The site on this Rothia acyl carrier protein mixes exposed hydrophobic side chains with acidic ones, across several helices and the loops between them. A binder has to cover the greasy patches while accommodating carboxylates that are costly to take out of water. The structures and binding effects described here come from computation, not measurement.

Target sequence: MSLDQLKELLASYLPQGSQDLDPFSSIFDAGLDSMGAFLLLDDLAAAGYQIEFTDFVAHPTLQFLREATA

Starting antibody Fv: VH: EVQLVESGGGLVQPGGSLKLSCAASGFNIRNLSVHWVRQASGKGLEWVGRIRSKIEGYATAYAASMRGRLTISRDDSKNTAFLQMNSLKSDDTAMYYCVISLRPSSDQWGQGTLVTVSS VL: DIVMTQSPLSLSVTPGEPASISCRSSQSVEFPLGLEMLEWYLQKPGQSPQPLIYLVSKRASGVPDRFSGSGSGTDFTLKIIRVEAEDAGTYYCMQSLDDPNTFGQGTRLEIK

Backbone model:
């Protein structure tokens, strides 16, 4: 998935939207909470991309999600 | 349907070797850790090791009880993980399971493959 | 290694009555975001283990709501509100925080 596709998916889980997300910064610092993270990973699983929750928590970035959905 | 199928078990003499396979279907394992857990007859569950995904460098970890006798590997193009066991002992006799965590459900377990180490 | 200790090791329950199983870890199982890496499994006779609970209290897909998990720190509990005949088997807690992952010794649940 592209950065734009990932930002679109994230937009509803972030209080300030996803447009200003730096690909290497923590998405948790942008306001993603644990429920949002579960829901995001469930959305990605529905799109065919399985991602371990603990791997995402250890690498909570758009760059990681881009690599995991490549 | 989502499924894990272990294979490669059987009867082997002490000091022998076996290679177990864990074939996944219905999902792609490329971003997932694959764990191996064993259970001796009438006993509890024992984690034996795991291999992480390519993004995590295929990092492996092993239980001390299997010290230096295991190699876990994977071939993501075949959607399969492997457990190579060497220098087998009689107390390695057990059912061996592969385990993978999936969303939205939690863990997926295979049916197991029986390893019997006996002279 | 984190040692997981279950009690009781055996439990016999009349259908329709509650059951409670304790699991104690030798150290914290806390992961970032306030999560605790504590799971419960059921192994029915002749079957592979099946997931019941993850992250202390979250039910796995398809698990009836008569199963609930609770606890914090090093003390965790699995409860069954009304035991049914199909609940018979051995229950395991497990921590997935550290390598090696470790299981409790199991609690055998029998139905009277």
């Amino acid at each position: 998935m592209s950065l734009d596709q990932l930002k679109e998916l994230l937009a509803s889980y972030l209080p300030q939207g996803s447009q200003d997300l730096d690909p290497f910064s923590s998405i948790f610092d942008a306001g993603l909470d644990s429920m949002g993270a579960f829901l995001l990973l469930d959305d990605l699983a529905a799109a065919g991309y399985q991602i371990e929750f603990t791997d995402f928590v250890a690498h909570p970035t758009l760059q990681f999600l881009r690599e995991a959905t490549a | 349907e989502v499924q894990l199928v272990e294979s490669g078990g059987g009867l082997v003499q002490p000091g022998g070797s076996l290679k177990l396979s864990c074939a996944a279907s219905g999902f792609n394992i490329r971003n997932l850790s694959v764990h191996w857990v064993r259970q001796a007859s009438g006993k509890g569950l024992e984690w034996v090791g795991r291999i992480r995904s390519k993004i995590e460098g295929y990092a492996t970890a092993y239980a001390a009880s299997m010290r230096g006798r295991l190699t876990i590997s994977r071939d993501d193009s075949k959607n399969t993980a492997f457990l190579q066991m060497n220098s087998l002992k009689s107390d390695d006799t057990a059912m061996y399971y592969c385990v993978i965590s999936l969303r939205p459900s939690s863990d997926q377990w295979g049916q197991g493959t029986l390893v019997t180490v006996s002279s | 290694d984190i040692v997981m200790t279950q009690s009781p090791l055996s439990l016999s329950v009349t259908p329709g009555e509650p059951a409670s199983i304790s699991c104690r870890s030798s150290q914290s199982v806390e992961f970032p975001l306030g999560l605790e890496m504590l799971e419960w499994y059921l192994q029915k006779p002749g079957q592979s283990p099946q997931p019941l609970i993850y992250l202390v209290s979250k039910r796995a897909s398809g698990v009836p709501d008569r199963f609930s998990g609770s606890g914090s720190g090093t003390d965790f509990t699995l409860k069954i509100i009304r035991v049914e005949a199909e609940d018979a088997g051995t229950y395991y807690c497990m921590q997935s925080l550290d390598d090696p992952n470790t299981f409790g010794q199991g609690t055998r649940l029998e139905i009277k």

Numbering is sequential along each chain. Binder residues are marked heavy or light, and all others belong to the target. Each round modifies the parent sequence, the best design up to that point.

Round 1 combines heavy L32V and light F31S. The leucine lies against Q50, and the phenylalanine against T54 and V57. These changes yield a far looser predicted binder. No reliable bound arrangement emerges, so the lost nonpolar bulk is only a possible cause, and neither change can be singled out.

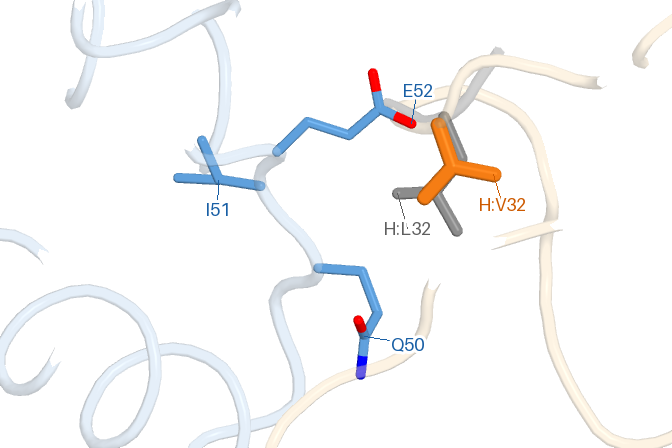
Heavy L32V near target Q50, I51 and E52, with the old side chain gray, the new one orange and target residues blue. Only one of the repeated predictions is pictured each time, with dashes for its possible hydrogen bonds; a bond that most other predictions lack is treated as absent in the text.

Round 2 tests heavy S33L in CDR-H1, where serine hydrogen-bonds to E52 through both side chain and backbone. The predicted effect is unfavorable for binding. Leucine keeps the backbone bond and rests against E52. Losing the hydroxyl may contribute, though the cost could also reflect leucine's particular shape.

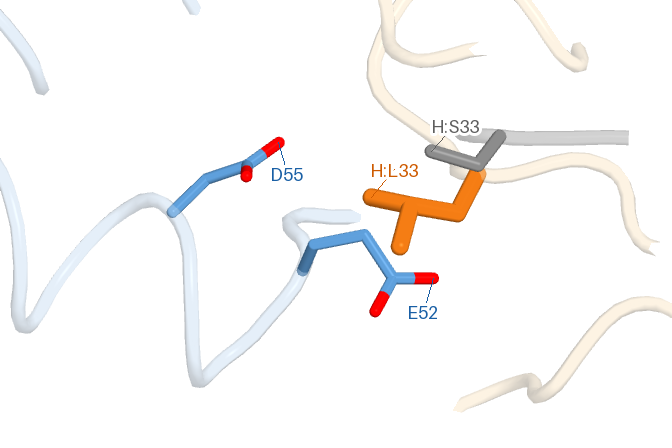
Heavy S33L with target E52 and D55.

Round 3 introduces light M37E, replacing a methionine that touches T54. This leaves the Fv a weaker binder in the prediction. Glutamate only grazes F53 and T54, so the change probably trades useful packing for an unpaired charge near an already acidic surface.

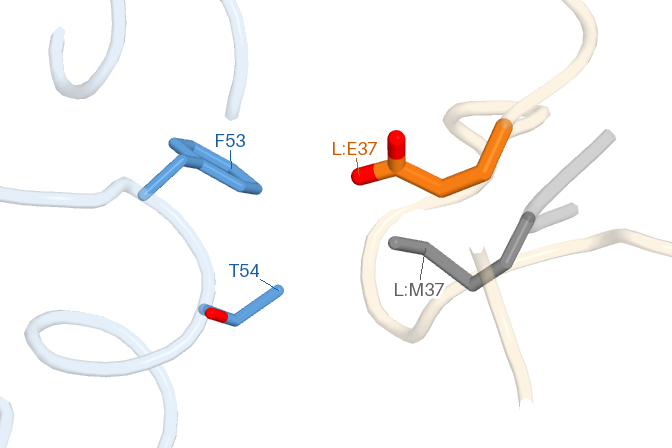
Light M37E with target F53 and T54.

Round 4 pairs heavy L32V with heavy E56R. The leucine contacts Q50, while the glutamate hydrogen-bonds to H59 and sits against the like-charged D55. The computed verdict is strongly unfavorable, again without a dependable pose. Heavy L32V is common to both such results, which casts suspicion on it without isolating it.

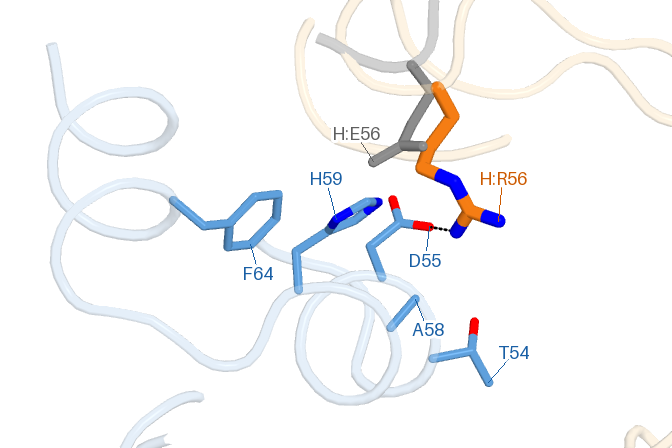
Heavy E56R with target T54, D55, H59 and F64.

Round 5 makes heavy S106G and light K58I. The CDR-H3 serine has no lasting target contact, and the CDR-L2 lysine leans on F38. This form is predicted to perform better than the parent sequence, and both changes are kept. Glycine also makes no steady contact, isoleucine only brushes F38, and the salt bridge from heavy R52 to D55 disappears. The contacts do not explain the gain.

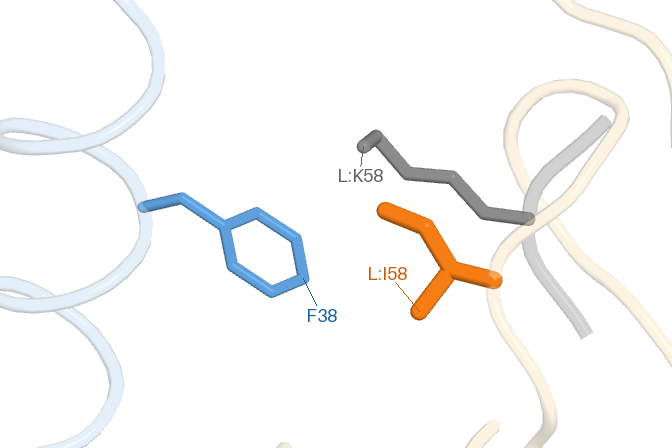
Light K58I with target F38.

Round 6 tests heavy R103I in CDR-H3. The arginine forms a salt bridge with D42, lies along F38 and L41, and hydrogen-bonds to the F38 backbone, while its own backbone bonds to Q50. With this change the complex is expected to form more readily, and it is carried forward. Isoleucine keeps the Q50 bond and packs against F38, L41, D42 and F53, and heavy R52 regains D55. This largely hydrophobic patch apparently rewards nonpolar coverage more than charge pairing.

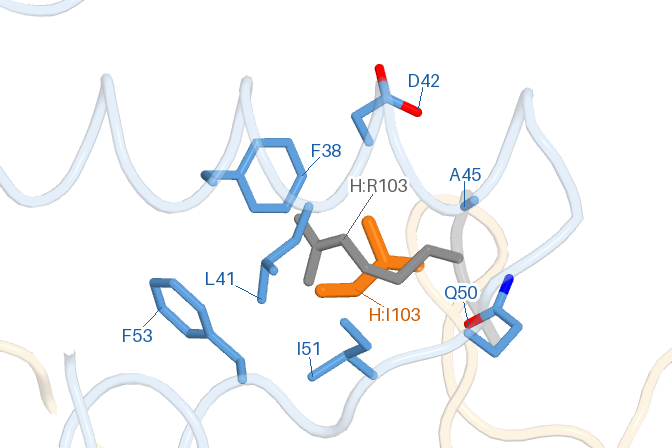
Heavy R103I with target F38, L41, D42, Q50 and F53.

Round 7 combines light F31W and light L55V, at residues touching T54 and V57, and F53, respectively. The pair yields a much looser modelled binder. Tryptophan keeps the same partners, but valine falls out of contact, light L33 loses V57, light M37 loses T54, and the D55 salt bridge breaks. The larger ring may displace its neighbors, the shorter valine may leave a gap, or both.

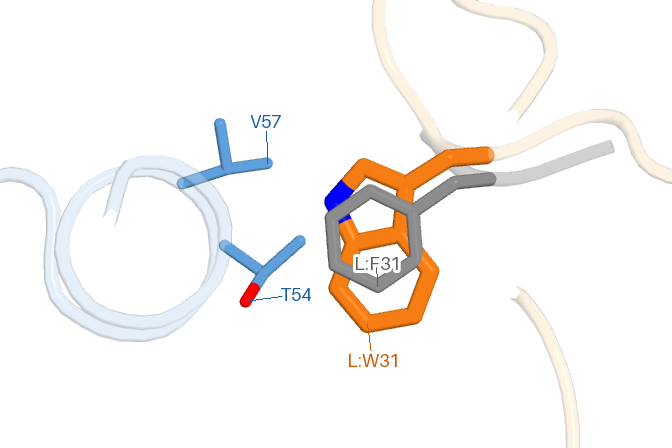
Light F31W with target T54 and V57.

Round 8 joins heavy L102N, at a leucine resting on Q50, with light F31W, at the ring covering T54 and V57. The computed effect is highly unfavorable. Asparagine makes a backbone-to-backbone bond with F53 and tryptophan retains the ring's contacts, but heavy N31 loses Q50 and heavy I103 loses F38. The heavy loops appear to settle differently on the target.

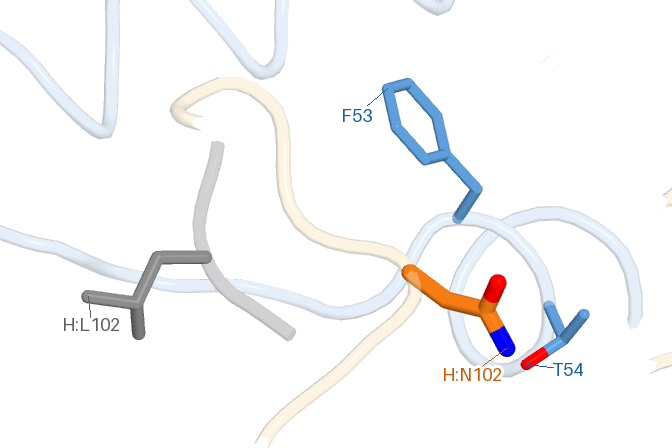
Heavy L102N with target F53 and T54, the old binder superimposed on the new pose.

Round 9 makes heavy S33K and heavy S53E, at serines that respectively hydrogen-bond to E52 and graze D55. These leave a weaker predicted binder. Lysine lies against E52 and bonds through its backbone but forms no salt bridge, while glutamate brings negative charge close to D55. Repulsion there is a plausible contributor.

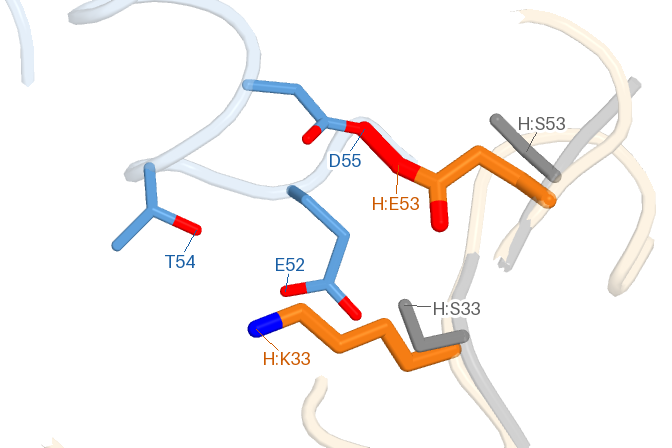
Heavy S33K and S53E with target E52, T54 and D55.

Round 10 pairs heavy I55L, at a contact with F64 and A68, with light I58K, at a contact with F38. The predicted verdict is neutral, and the parent sequence stands. Leucine now touches E67 and A68, and lysine only skims M35 and F38. Both positions seem tolerant, unless the effects cancel.

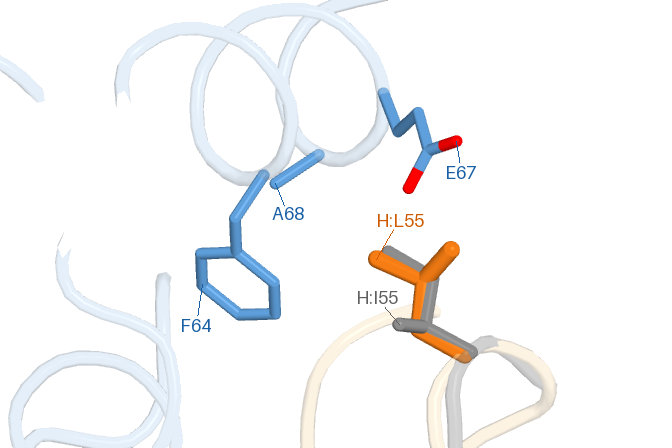
Heavy I55L with target F64, E67 and A68.

Round 11 tests heavy L102N alone, replacing the leucine beside Q50. This form is computed to perform worse than the parent sequence. Asparagine touches E52 and hydrogen-bonds to T54 and the F53 backbone, but heavy N31 again loses Q50 and heavy I103 loses F38. The new bonds apparently do not repay the rearrangement. The steeper predicted loss in round 8 suggests that light F31W carries its own cost.

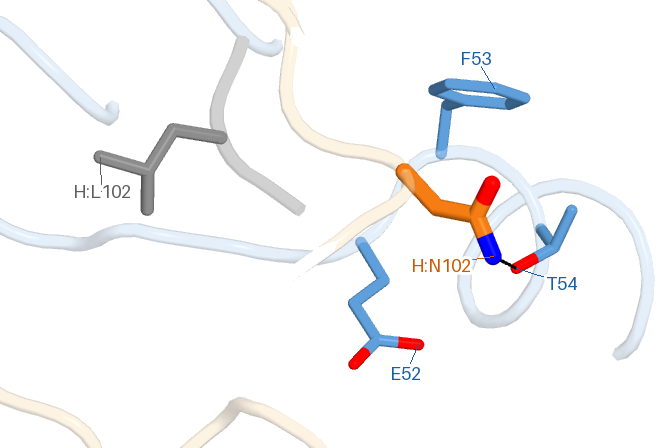
Heavy L102N with target E52, F53 and T54, the old binder superimposed on the new pose.

Round 12 introduces heavy L102Y and light L55F, at leucines touching Q50 and F53, respectively. The complex is predicted to form far less readily. Tyrosine stays on Q50 and phenylalanine reaches both F38 and F53, yet heavy I103 loses L41, D42 and its backbone bond to Q50. One or both rings may crowd CDR-H3 out of place.

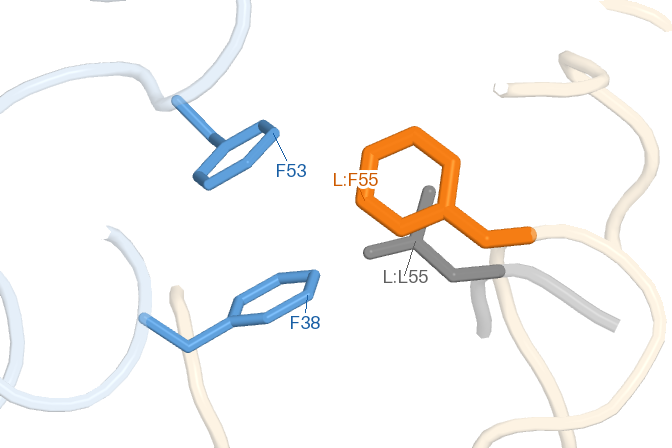
Light L55F with target F38 and F53.

Round 13 combines heavy E56L and heavy I103Y. The glutamate abuts D55 and bonds to H59, and the isoleucine covers F38, L41, D42 and F53. The changes yield a looser binder in the model. Leucine touches D55 and H59 without the hydrogen bond. Tyrosine bonds to the F38 backbone but gives up F53 and the Q50 backbone bond. Losses at either position could be responsible.

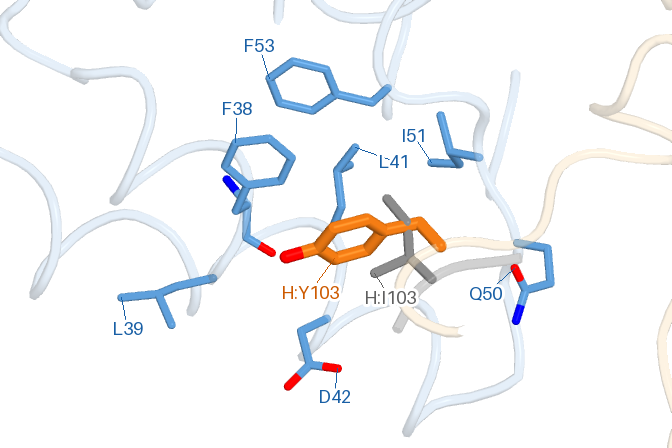
Heavy I103Y with target F38, L41, D42, Q50 and F53.

Round 14 makes heavy R52Y, at the salt bridge to D55, and light I58Q, at the contact with F38. The predicted effect on binding is unfavorable. Tyrosine finds no steady partner, and glutamine merely brushes M35. Since light position 58 seems to tolerate lysine, removing the arginine is the likelier cause, though it is not tested alone.

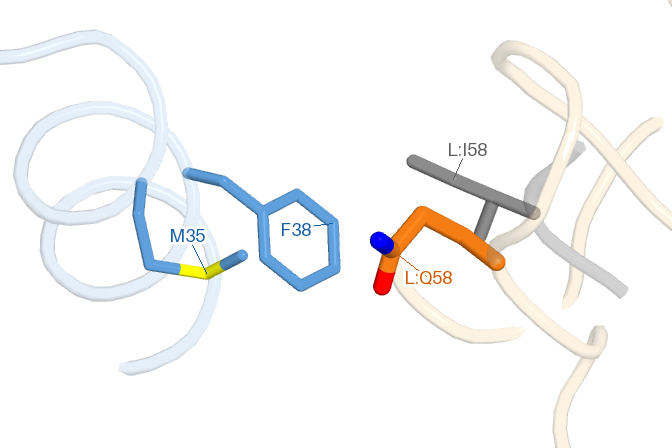
Light I58Q with target M35 and F38.

Round 15 pairs heavy S33T with light L35N. The serine bonds to E52, and the leucine lies on F53. This leaves a much weaker predicted binder. Threonine preserves the E52 bond, and asparagine still touches F53 while bonding to S34, but heavy I103 loses F53. A polar amide may be a poor cover for that ring, although threonine's share is unknown.

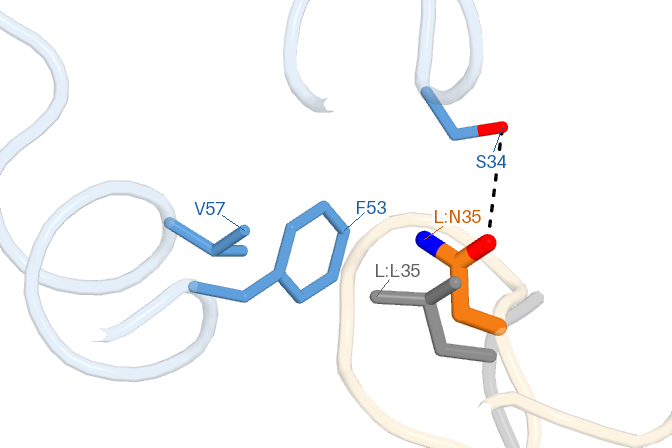
Light L35N with target S34, F53 and V57.

Round 16 combines heavy S33I and heavy I103W. The serine bonds to E52, and the isoleucine fills the patch at F38, L41, D42 and F53. The computed verdict is favorable, and both changes are kept. The new isoleucine lies against E52 with a backbone bond to it. Tryptophan covers F38 and L41, hydrogen-bonds to D42 and retains the Q50 backbone bond, while light F31 gains F53 and light L35 gains F38. An indole plausibly suits this spot by offering both a nonpolar face and a hydrogen-bond donor. Neither change is isolated, but the serine hydroxyl is evidently dispensable here.

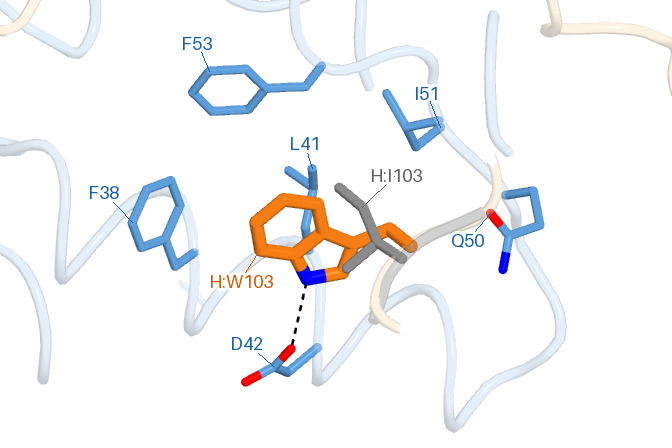
Heavy I103W with target F38, L41, D42, Q50 and F53.

The best design overall carries heavy S33I, R103W and S106G with light K58I. It is predicted to bind far better than the starting Fv, with a confidently modelled interface.

Final sequence: VH: EVQLVESGGGLVQPGGSLKLSCAASGFNIRNLIVHWVRQASGKGLEWVGRIRSKIEGYATAYAASMRGRLTISRDDSKNTAFLQMNSLKSDDTAMYYCVISLWPSGDQWGQGTLVTVSS VL: DIVMTQSPLSLSVTPGEPASISCRSSQSVEFPLGLEMLEWYLQKPGQSPQPLIYLVSIRASGVPDRFSGSGSGTDFTLKIIRVEAEDAGTYYCMQSLDDPNTFGQGTRLEIK

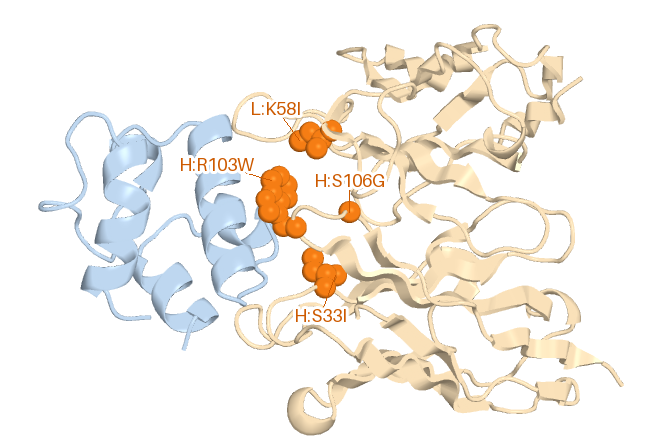
The final complex, with the target pale blue, the binder pale orange and side chains that differ from the start as orange spheres.

The predictions favor a binder that covers F38, L41, F53 and V57 with well-fitted hydrophobic side chains. Heavy 103 does best with isoleucine or, alongside heavy I33, tryptophan, in both cases bonding through its backbone to Q50. Leucine is favored at heavy 32 and 102 and at light 35 and 55, with phenylalanine at light 31 and methionine at light 37, although most of these preferences rest on paired changes. The polar contacts to retain are heavy R30 and N31 to the target backbone, the heavy 33 backbone to E52, heavy R52 to D55 and heavy E56 to H59. The models argue against new acidic residues near T54 and D55, polar replacements for the packing leucines, and extra bulk at light 31 or at heavy 102 and light 55 together.